The binder covers a patch of the target centred on one helix, where charged and hydrophobic side chains lie close together. The patch extends to the start of a neighbouring helix and to an adjacent strand and loop. The target is an ArnR1-like winged helix-turn-helix domain-containing protein from unclassified Thermoplasmatales, and the binder is a nanobody.

Target sequence: MENELELIKRHIHVFKILKEKQPLGINKLSEITKYPKHMIRYSLRILEQDKLIKPSSKGAITSKESSEVMKLFKKSLDKIGRTIEEIKREN

Starting nanobody: EVQLVESGGGLVQPGGSLRLSCAASGFTFSDYVLAWFRQAPGKEREFVAESASKTITLYGASVVGRFTMSRDDSKNTVYLQMNSLRAEDTAVYYCAATDKSSDVLMWEYWGQGTLVTVSS

Residues are numbered sequentially along each chain, not by an antibody scheme. All structures and effects on binding are computed by a model rather than measured. Each mutant is built from and compared with the parent, the best design so far.

## Mutant 1: Y59T and D103Y

Combining Y59T in CDR2 with D103Y in CDR3 sends computed binding sharply down. In the parent, Tyr59 makes a backbone hydrogen bond to target Gln49, while Asp103 rests against target Gly25 and Asn27 and hydrogen-bonds with Ile26 and Asn27. The mutant cannot be placed reliably on the target. A bulky ring may disrupt the bonds around position 103, but either mutation could be responsible.

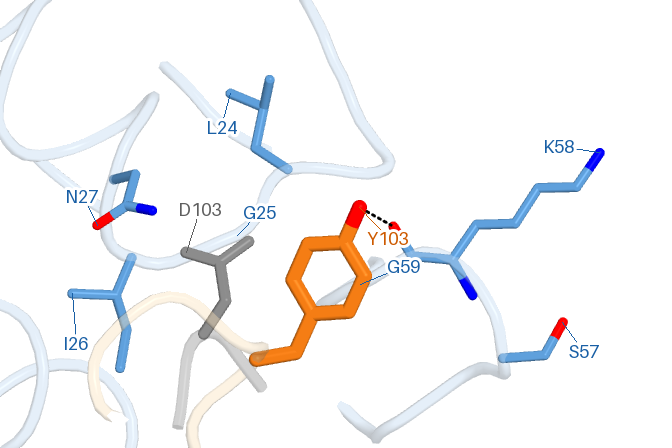
D103Y near target Gly25, Ile26 and Asn27, with the old side chain gray, the new one orange and target residues blue. These views use one predicted model apiece and draw its polar contacts as dashes; a bond that most other predictions lack is treated as absent in the text.

## Mutant 2: D103E

D103E ranks lower than the parent. The binder's Asp103 bonds to the backbone of target Ile26 and Asn27 at the start of a helix, where exposed amide groups typically welcome a carboxylate. Glutamate keeps the charge but adds a methylene, and its binding position is uncertain. Reach therefore seems to matter here, and charge alone is not enough.

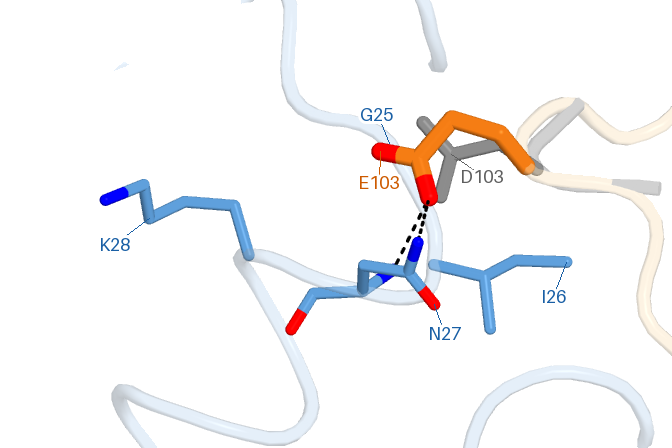
D103E beside target Gly25, Ile26, Asn27 and Lys28.

## Mutant 3: E50I

With E50I in CDR2, the nanobody is far less likely to bind, by the model. The parent's Glu50 lies against target Arg45 on the central helix and forms a salt bridge with it. No dependable complex emerges for the mutant. Isoleucine cannot pair with a charge, so it probably leaves the arginine poorly compensated in the interface.

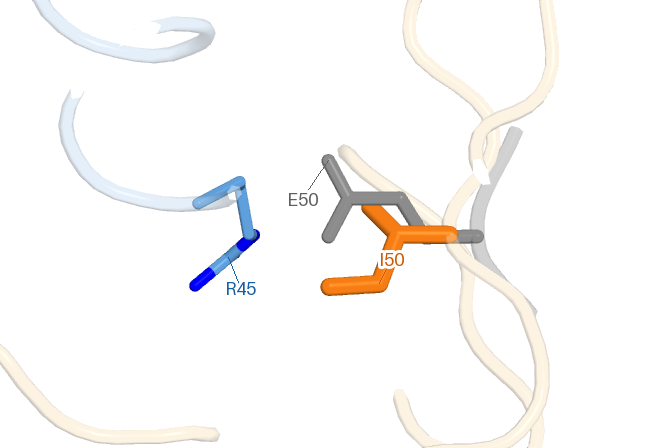
E50I and target Arg45, with the mutant laid onto the parent's pose.

## Mutant 4: S102D

Computed binding goes down with S102D in CDR3. The parent's Ser102 makes a backbone hydrogen bond to target Arg41. An aspartate near an arginine might seem attractive, but a salt bridge requires suitable geometry as well as proximity, and the model finds no convincing arrangement for this mutant.

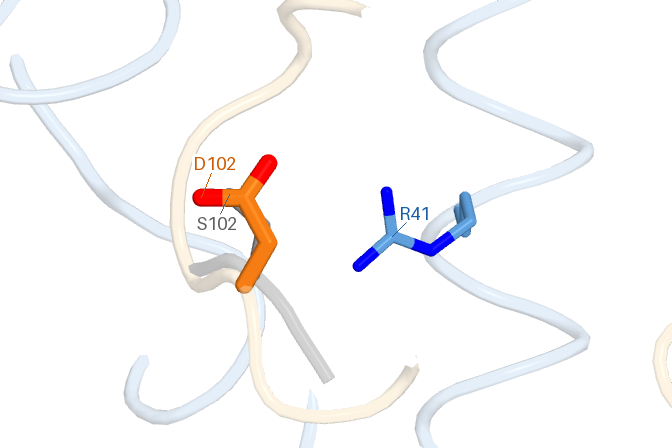
S102D next to target Arg41.

## Mutant 5: S102I

S102I also ranks below the parent. Its placement is unreliable, leaving the fate of the bond to target Arg41 unknown. Since a charged and a hydrophobic replacement both lose ground, serine's small size or the loop shape it allows may be what suits this position.

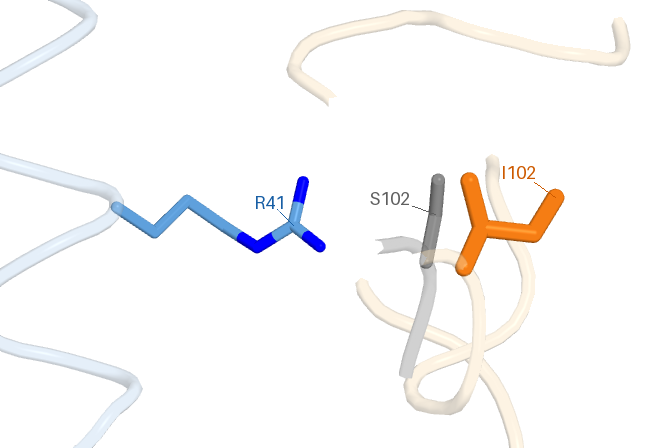
S102I next to target Arg41.

## Mutant 6: L105D and M106Q

The CDR3 pair L105D and M106Q lowers computed binding. In the parent, Leu105 sits against target Leu44 and Arg45, and Met106 covers target Pro55 and Ser56 on the strand. The mutant has no well-defined docking position. Making both side chains polar plausibly raises the cost of burying them, although their separate effects are unknown.

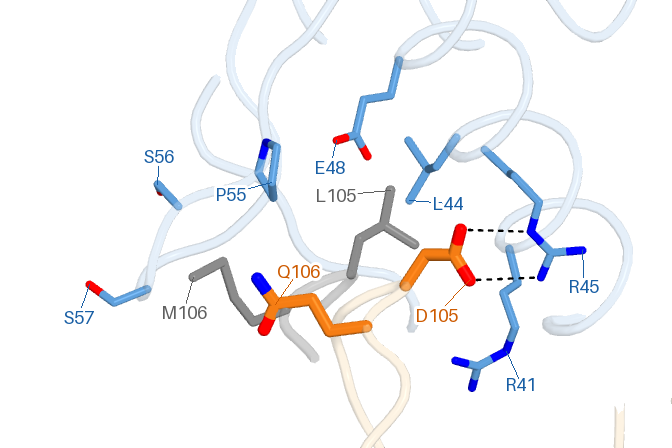
L105D and M106Q among target Leu44, Arg45, Glu48, Pro55 and Ser56.

## Mutant 7: S102W and L105Y

Together, S102W and L105Y rank far below the parent. Large rings replace the serine bonded to target Arg41 and the leucine touching target Leu44 and Arg45, and the model cannot settle on a complex. Crowding between CDR3 and the helix is a reasonable inference, but this pair alone cannot show which ring is responsible.

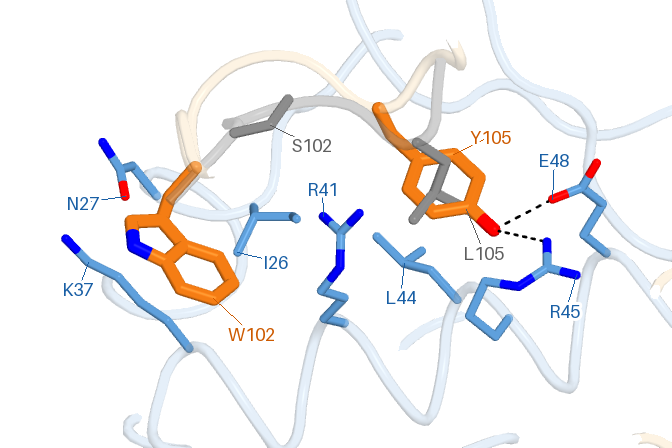
S102W and L105Y near target Arg41, Leu44, Arg45 and Glu48.

## Mutant 8: L105Y

L105Y on its own drives computed binding steeply down. Tyrosine is thus sufficient for a large loss, without any tryptophan at position 102. There is no trustworthy structure to inspect, but the space beside target Leu44 and Arg45 appears to suit a compact aliphatic group better than a long, rigid ring with a polar tip.

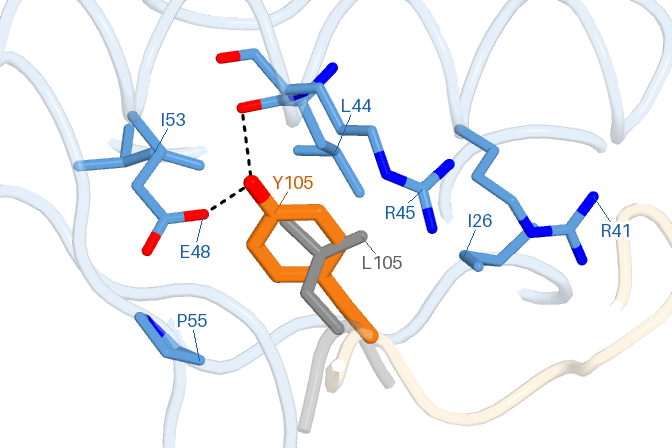
L105Y among target Arg41, Leu44, Arg45, Glu48 and Pro55.

## Mutant 9: V104T and L105I

V104T with L105I ranks higher, and this mutant replaces the starting design as the parent. The binder's Val104 only grazes the target, whereas Thr104 makes a backbone hydrogen bond to target Arg41. Ile105 retains leucine's contacts with target Leu44 and Arg45, extends to Arg41, Glu48 and Pro55, and adds a backbone hydrogen bond to Arg45.

Isoleucine has the same volume as leucine but branches closer to the backbone, which may seat it better between helix and strand. Both positions gain contacts, however, and the credit belongs to the pair.

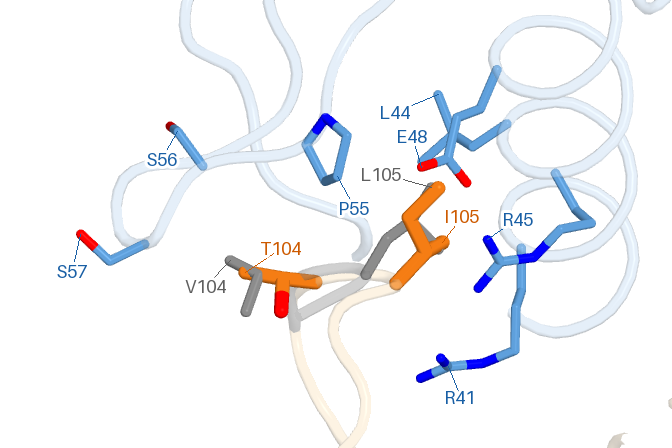
V104T and L105I with target Arg41, Leu44, Arg45, Glu48 and Pro55.

## Mutant 10: T98D and T104F

T98D and T104F, both in CDR3, make binding much less likely, by the model. The parent's Thr98 only brushes target Arg41, while Thr104 has its backbone bond to that residue. The mutant's docking is unresolved. Phenylalanine may be too bulky for this part of the loop, though the new charge at 98 could also contribute.

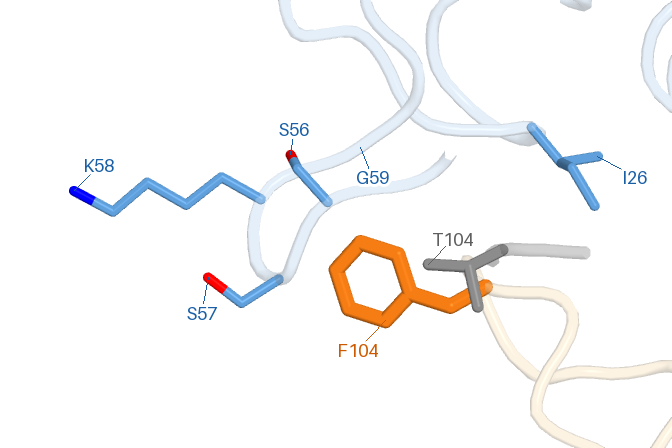
T104F near target Ile26, Ser56, Ser57, Lys58 and Gly59.

## Mutant 11: S102Y

S102Y brings computed binding down. The binder's Tyr102 keeps the backbone hydrogen bond that serine makes to target Arg41, so the contacts do not explain the loss. The result nevertheless agrees with the other replacements at 102, all of which are larger than serine.

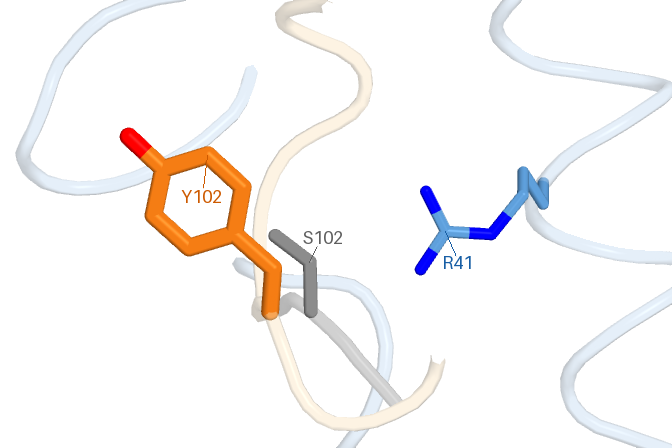
S102Y beside target Arg41.

## Mutant 12: I56D and D103S

The mutant carrying I56D and D103S ranks far lower. In this parent, Ile56 of CDR2 has no consistent contact with the target, whereas Asp103 is bonded to target Ile26 and Asn27. Serine is shorter and uncharged, and no reliable complex is predicted. The loss of aspartate is the likelier cause, although an effect of I56D cannot be excluded.

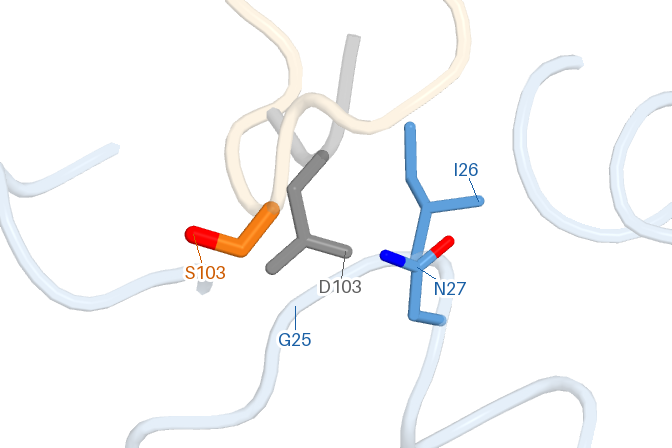
D103S beside target Gly25, Ile26 and Asn27.

## Mutant 13: L58Y

Computed binding goes up with L58Y in CDR2, and the mutation is carried forward. The parent's Leu58 touches target Tyr42. Tyr58 preserves that contact and also reaches target His38, both leaning on it and hydrogen-bonding to it. Elsewhere, the binder's Val33 comes into contact with target Arg41. Tyrosine seems well matched to this end of the helix, offering a ring to aromatic neighbours and a hydroxyl that can pair with histidine.

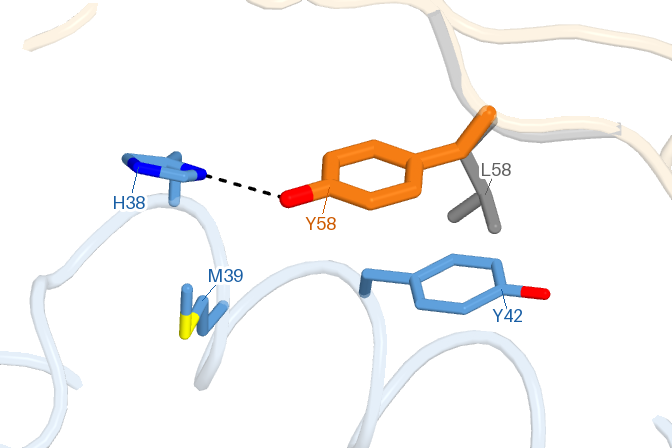
L58Y with target His38, Met39 and Tyr42, with the old binder laid onto the new pose.

## Mutant 14: D99R and M106I

D99R with M106I leaves computed binding essentially unchanged, and the parent stays. Binder position 99 in CDR3 scarcely meets target Arg41 with either charge, and Ile106 lies on target Pro55 and Ser56 as methionine does. The similar contacts fit the similar result, though opposing effects could be cancelling.

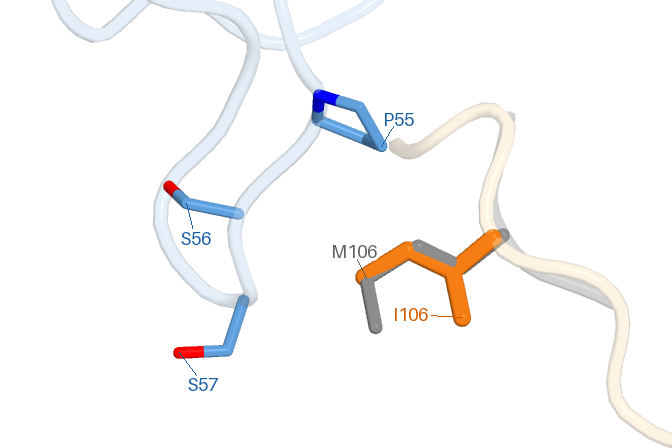
M106I beside target Pro55, Ser56 and Ser57.

## Mutant 15: W107P

W107P in CDR3 ranks about level with the parent and is not kept. The binder's Trp107 lies against target Arg45, which proline hardly reaches. The backbone bonds from binder Ser102 and Thr104 to target Arg41 also disappear. The contacts do not explain why the ranking holds, a reminder that a visible interaction need not be an essential one.

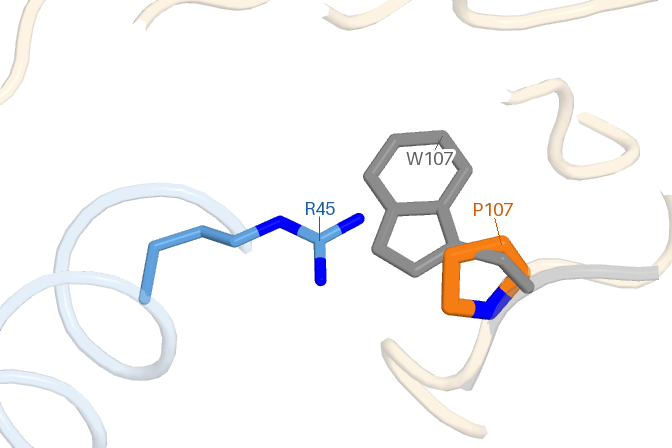
W107P next to target Arg45.

## Mutant 16: D103L

D103L causes a large fall in computed binding. Leucine resembles aspartate in outline, but its side chain cannot accept hydrogen bonds from target Ile26 or Asn27, and the model gives no secure placement. Taken with D103E, this suggests that the site needs both the polar chemistry and the short reach of aspartate.

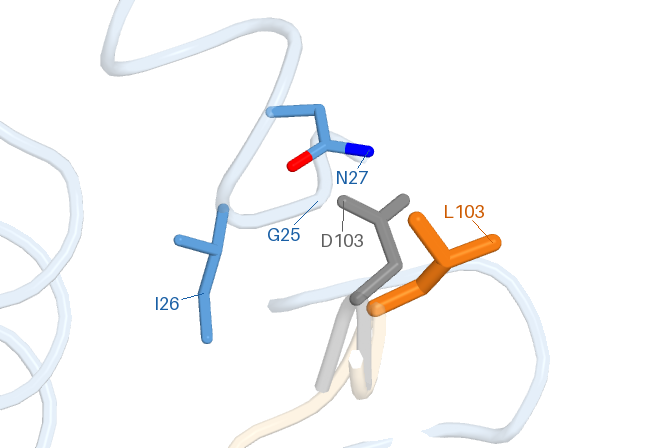
D103L beside target Gly25, Ile26 and Asn27.

## Mutant 17: F29I and M106I

With F29I and M106I, the nanobody is more likely to bind, by the model, and both mutations enter the parent. Position 29 in CDR1 makes no persistent target contact before or after, and Ile106 keeps methionine's contacts with target Pro55 and Ser56. The contacts leave the gain unexplained. An indirect effect of F29I on loop shape is possible, given the level result when M106I accompanies D99R, but neither mutation is tested alone.

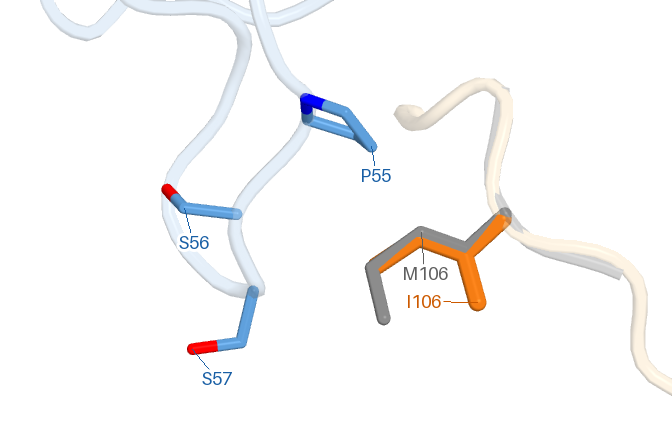
M106I with target Pro55, Ser56 and Ser57.

## Mutant 18: Y58W and I105D

Y58W plus I105D ranks much lower than the parent. Tryptophan lacks the hydroxyl of the tyrosine bonded to target His38, while aspartate puts a charge where the binder's Ile105 meets target Leu44, Pro55 and the acidic Glu48. No credible complex results. Charge burial and repulsion are plausible causes, but the larger ring at 58 may share the blame.

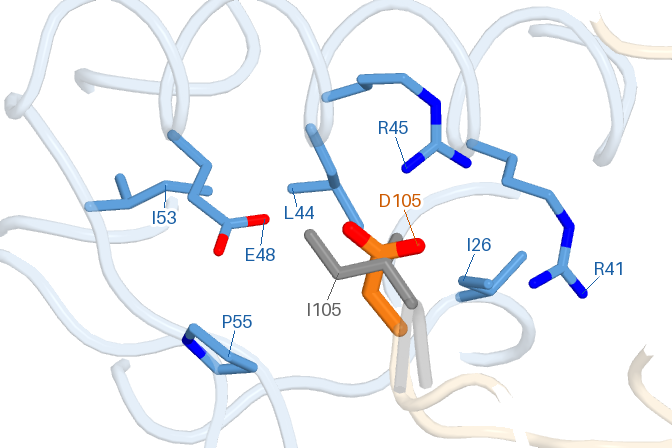
I105D among target Arg41, Leu44, Arg45, Glu48 and Pro55.

## Mutant 19: Y58L

The reversion Y58L takes computed binding down, so the parent keeps tyrosine. The binder's Leu58 still touches target Tyr42 but loses both the packing and the hydrogen bond with target His38. This mirrors L58Y and strengthens the inference that reaching the histidine is what favors tyrosine.

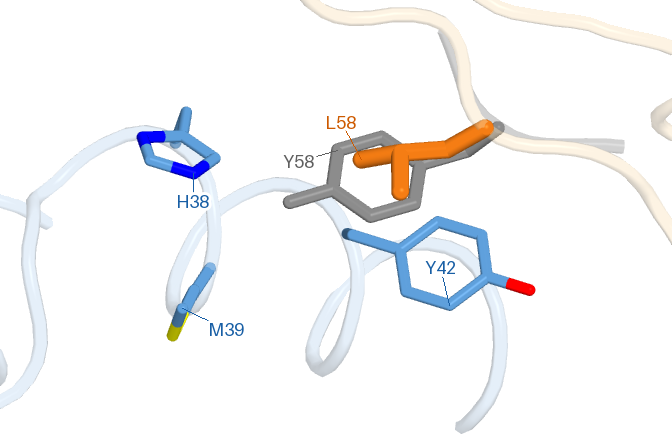
Y58L with target His38, Met39 and Tyr42.

## The final design

The best design is mutant 17, which carries F29I, L58Y, V104T, L105I and M106I. It ranks far above the starting nanobody, and its interface is predicted with confidence.

Final sequence: EVQLVESGGGLVQPGGSLRLSCAASGFTISDYVLAWFRQAPGKEREFVAESASKTITYYGASVVGRFTMSRDDSKNTVYLQMNSLRAEDTAVYYCAATDKSSDTIIWEYWGQGTLVTVSS

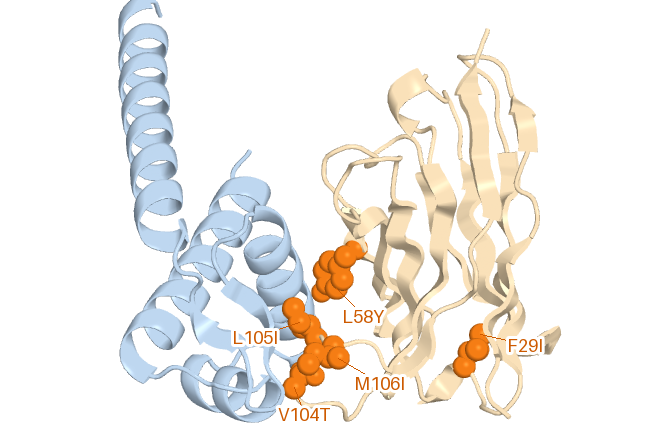
The whole final complex, with the target pale blue, the binder pale orange and side chains that differ from the start as orange spheres.

In the modelled complex, the framework works alongside the loops. Binder Phe37 touches target Arg45, Phe47 rests on target Tyr42, Arg45 and Ile46, and Glu44 forms a salt bridge with target Lys51. None of these framework positions is tested by mutation.

## What the target wants

The predictions favor precisely matched polar groups around a compact hydrophobic contact. On the binder, this means aspartate at 103 for the helix start at target Ile26 and Asn27, glutamate at 50 for target Arg45, and tyrosine at 58 to span target His38 and Tyr42. Position 105 is best served by a branched aliphatic side chain, with isoleucine preferred in combination with Thr104. Serine is favored at 102, while either methionine or isoleucine at 106 can cover target Pro55 and Ser56.

The predictions argue against lengthening or neutralizing Asp103, making position 50 hydrophobic, enlarging Ser102 or placing tyrosine at 105. Aspartate at 105 and a bulky ring at 104 also look unfavorable, although that evidence comes only from paired mutations.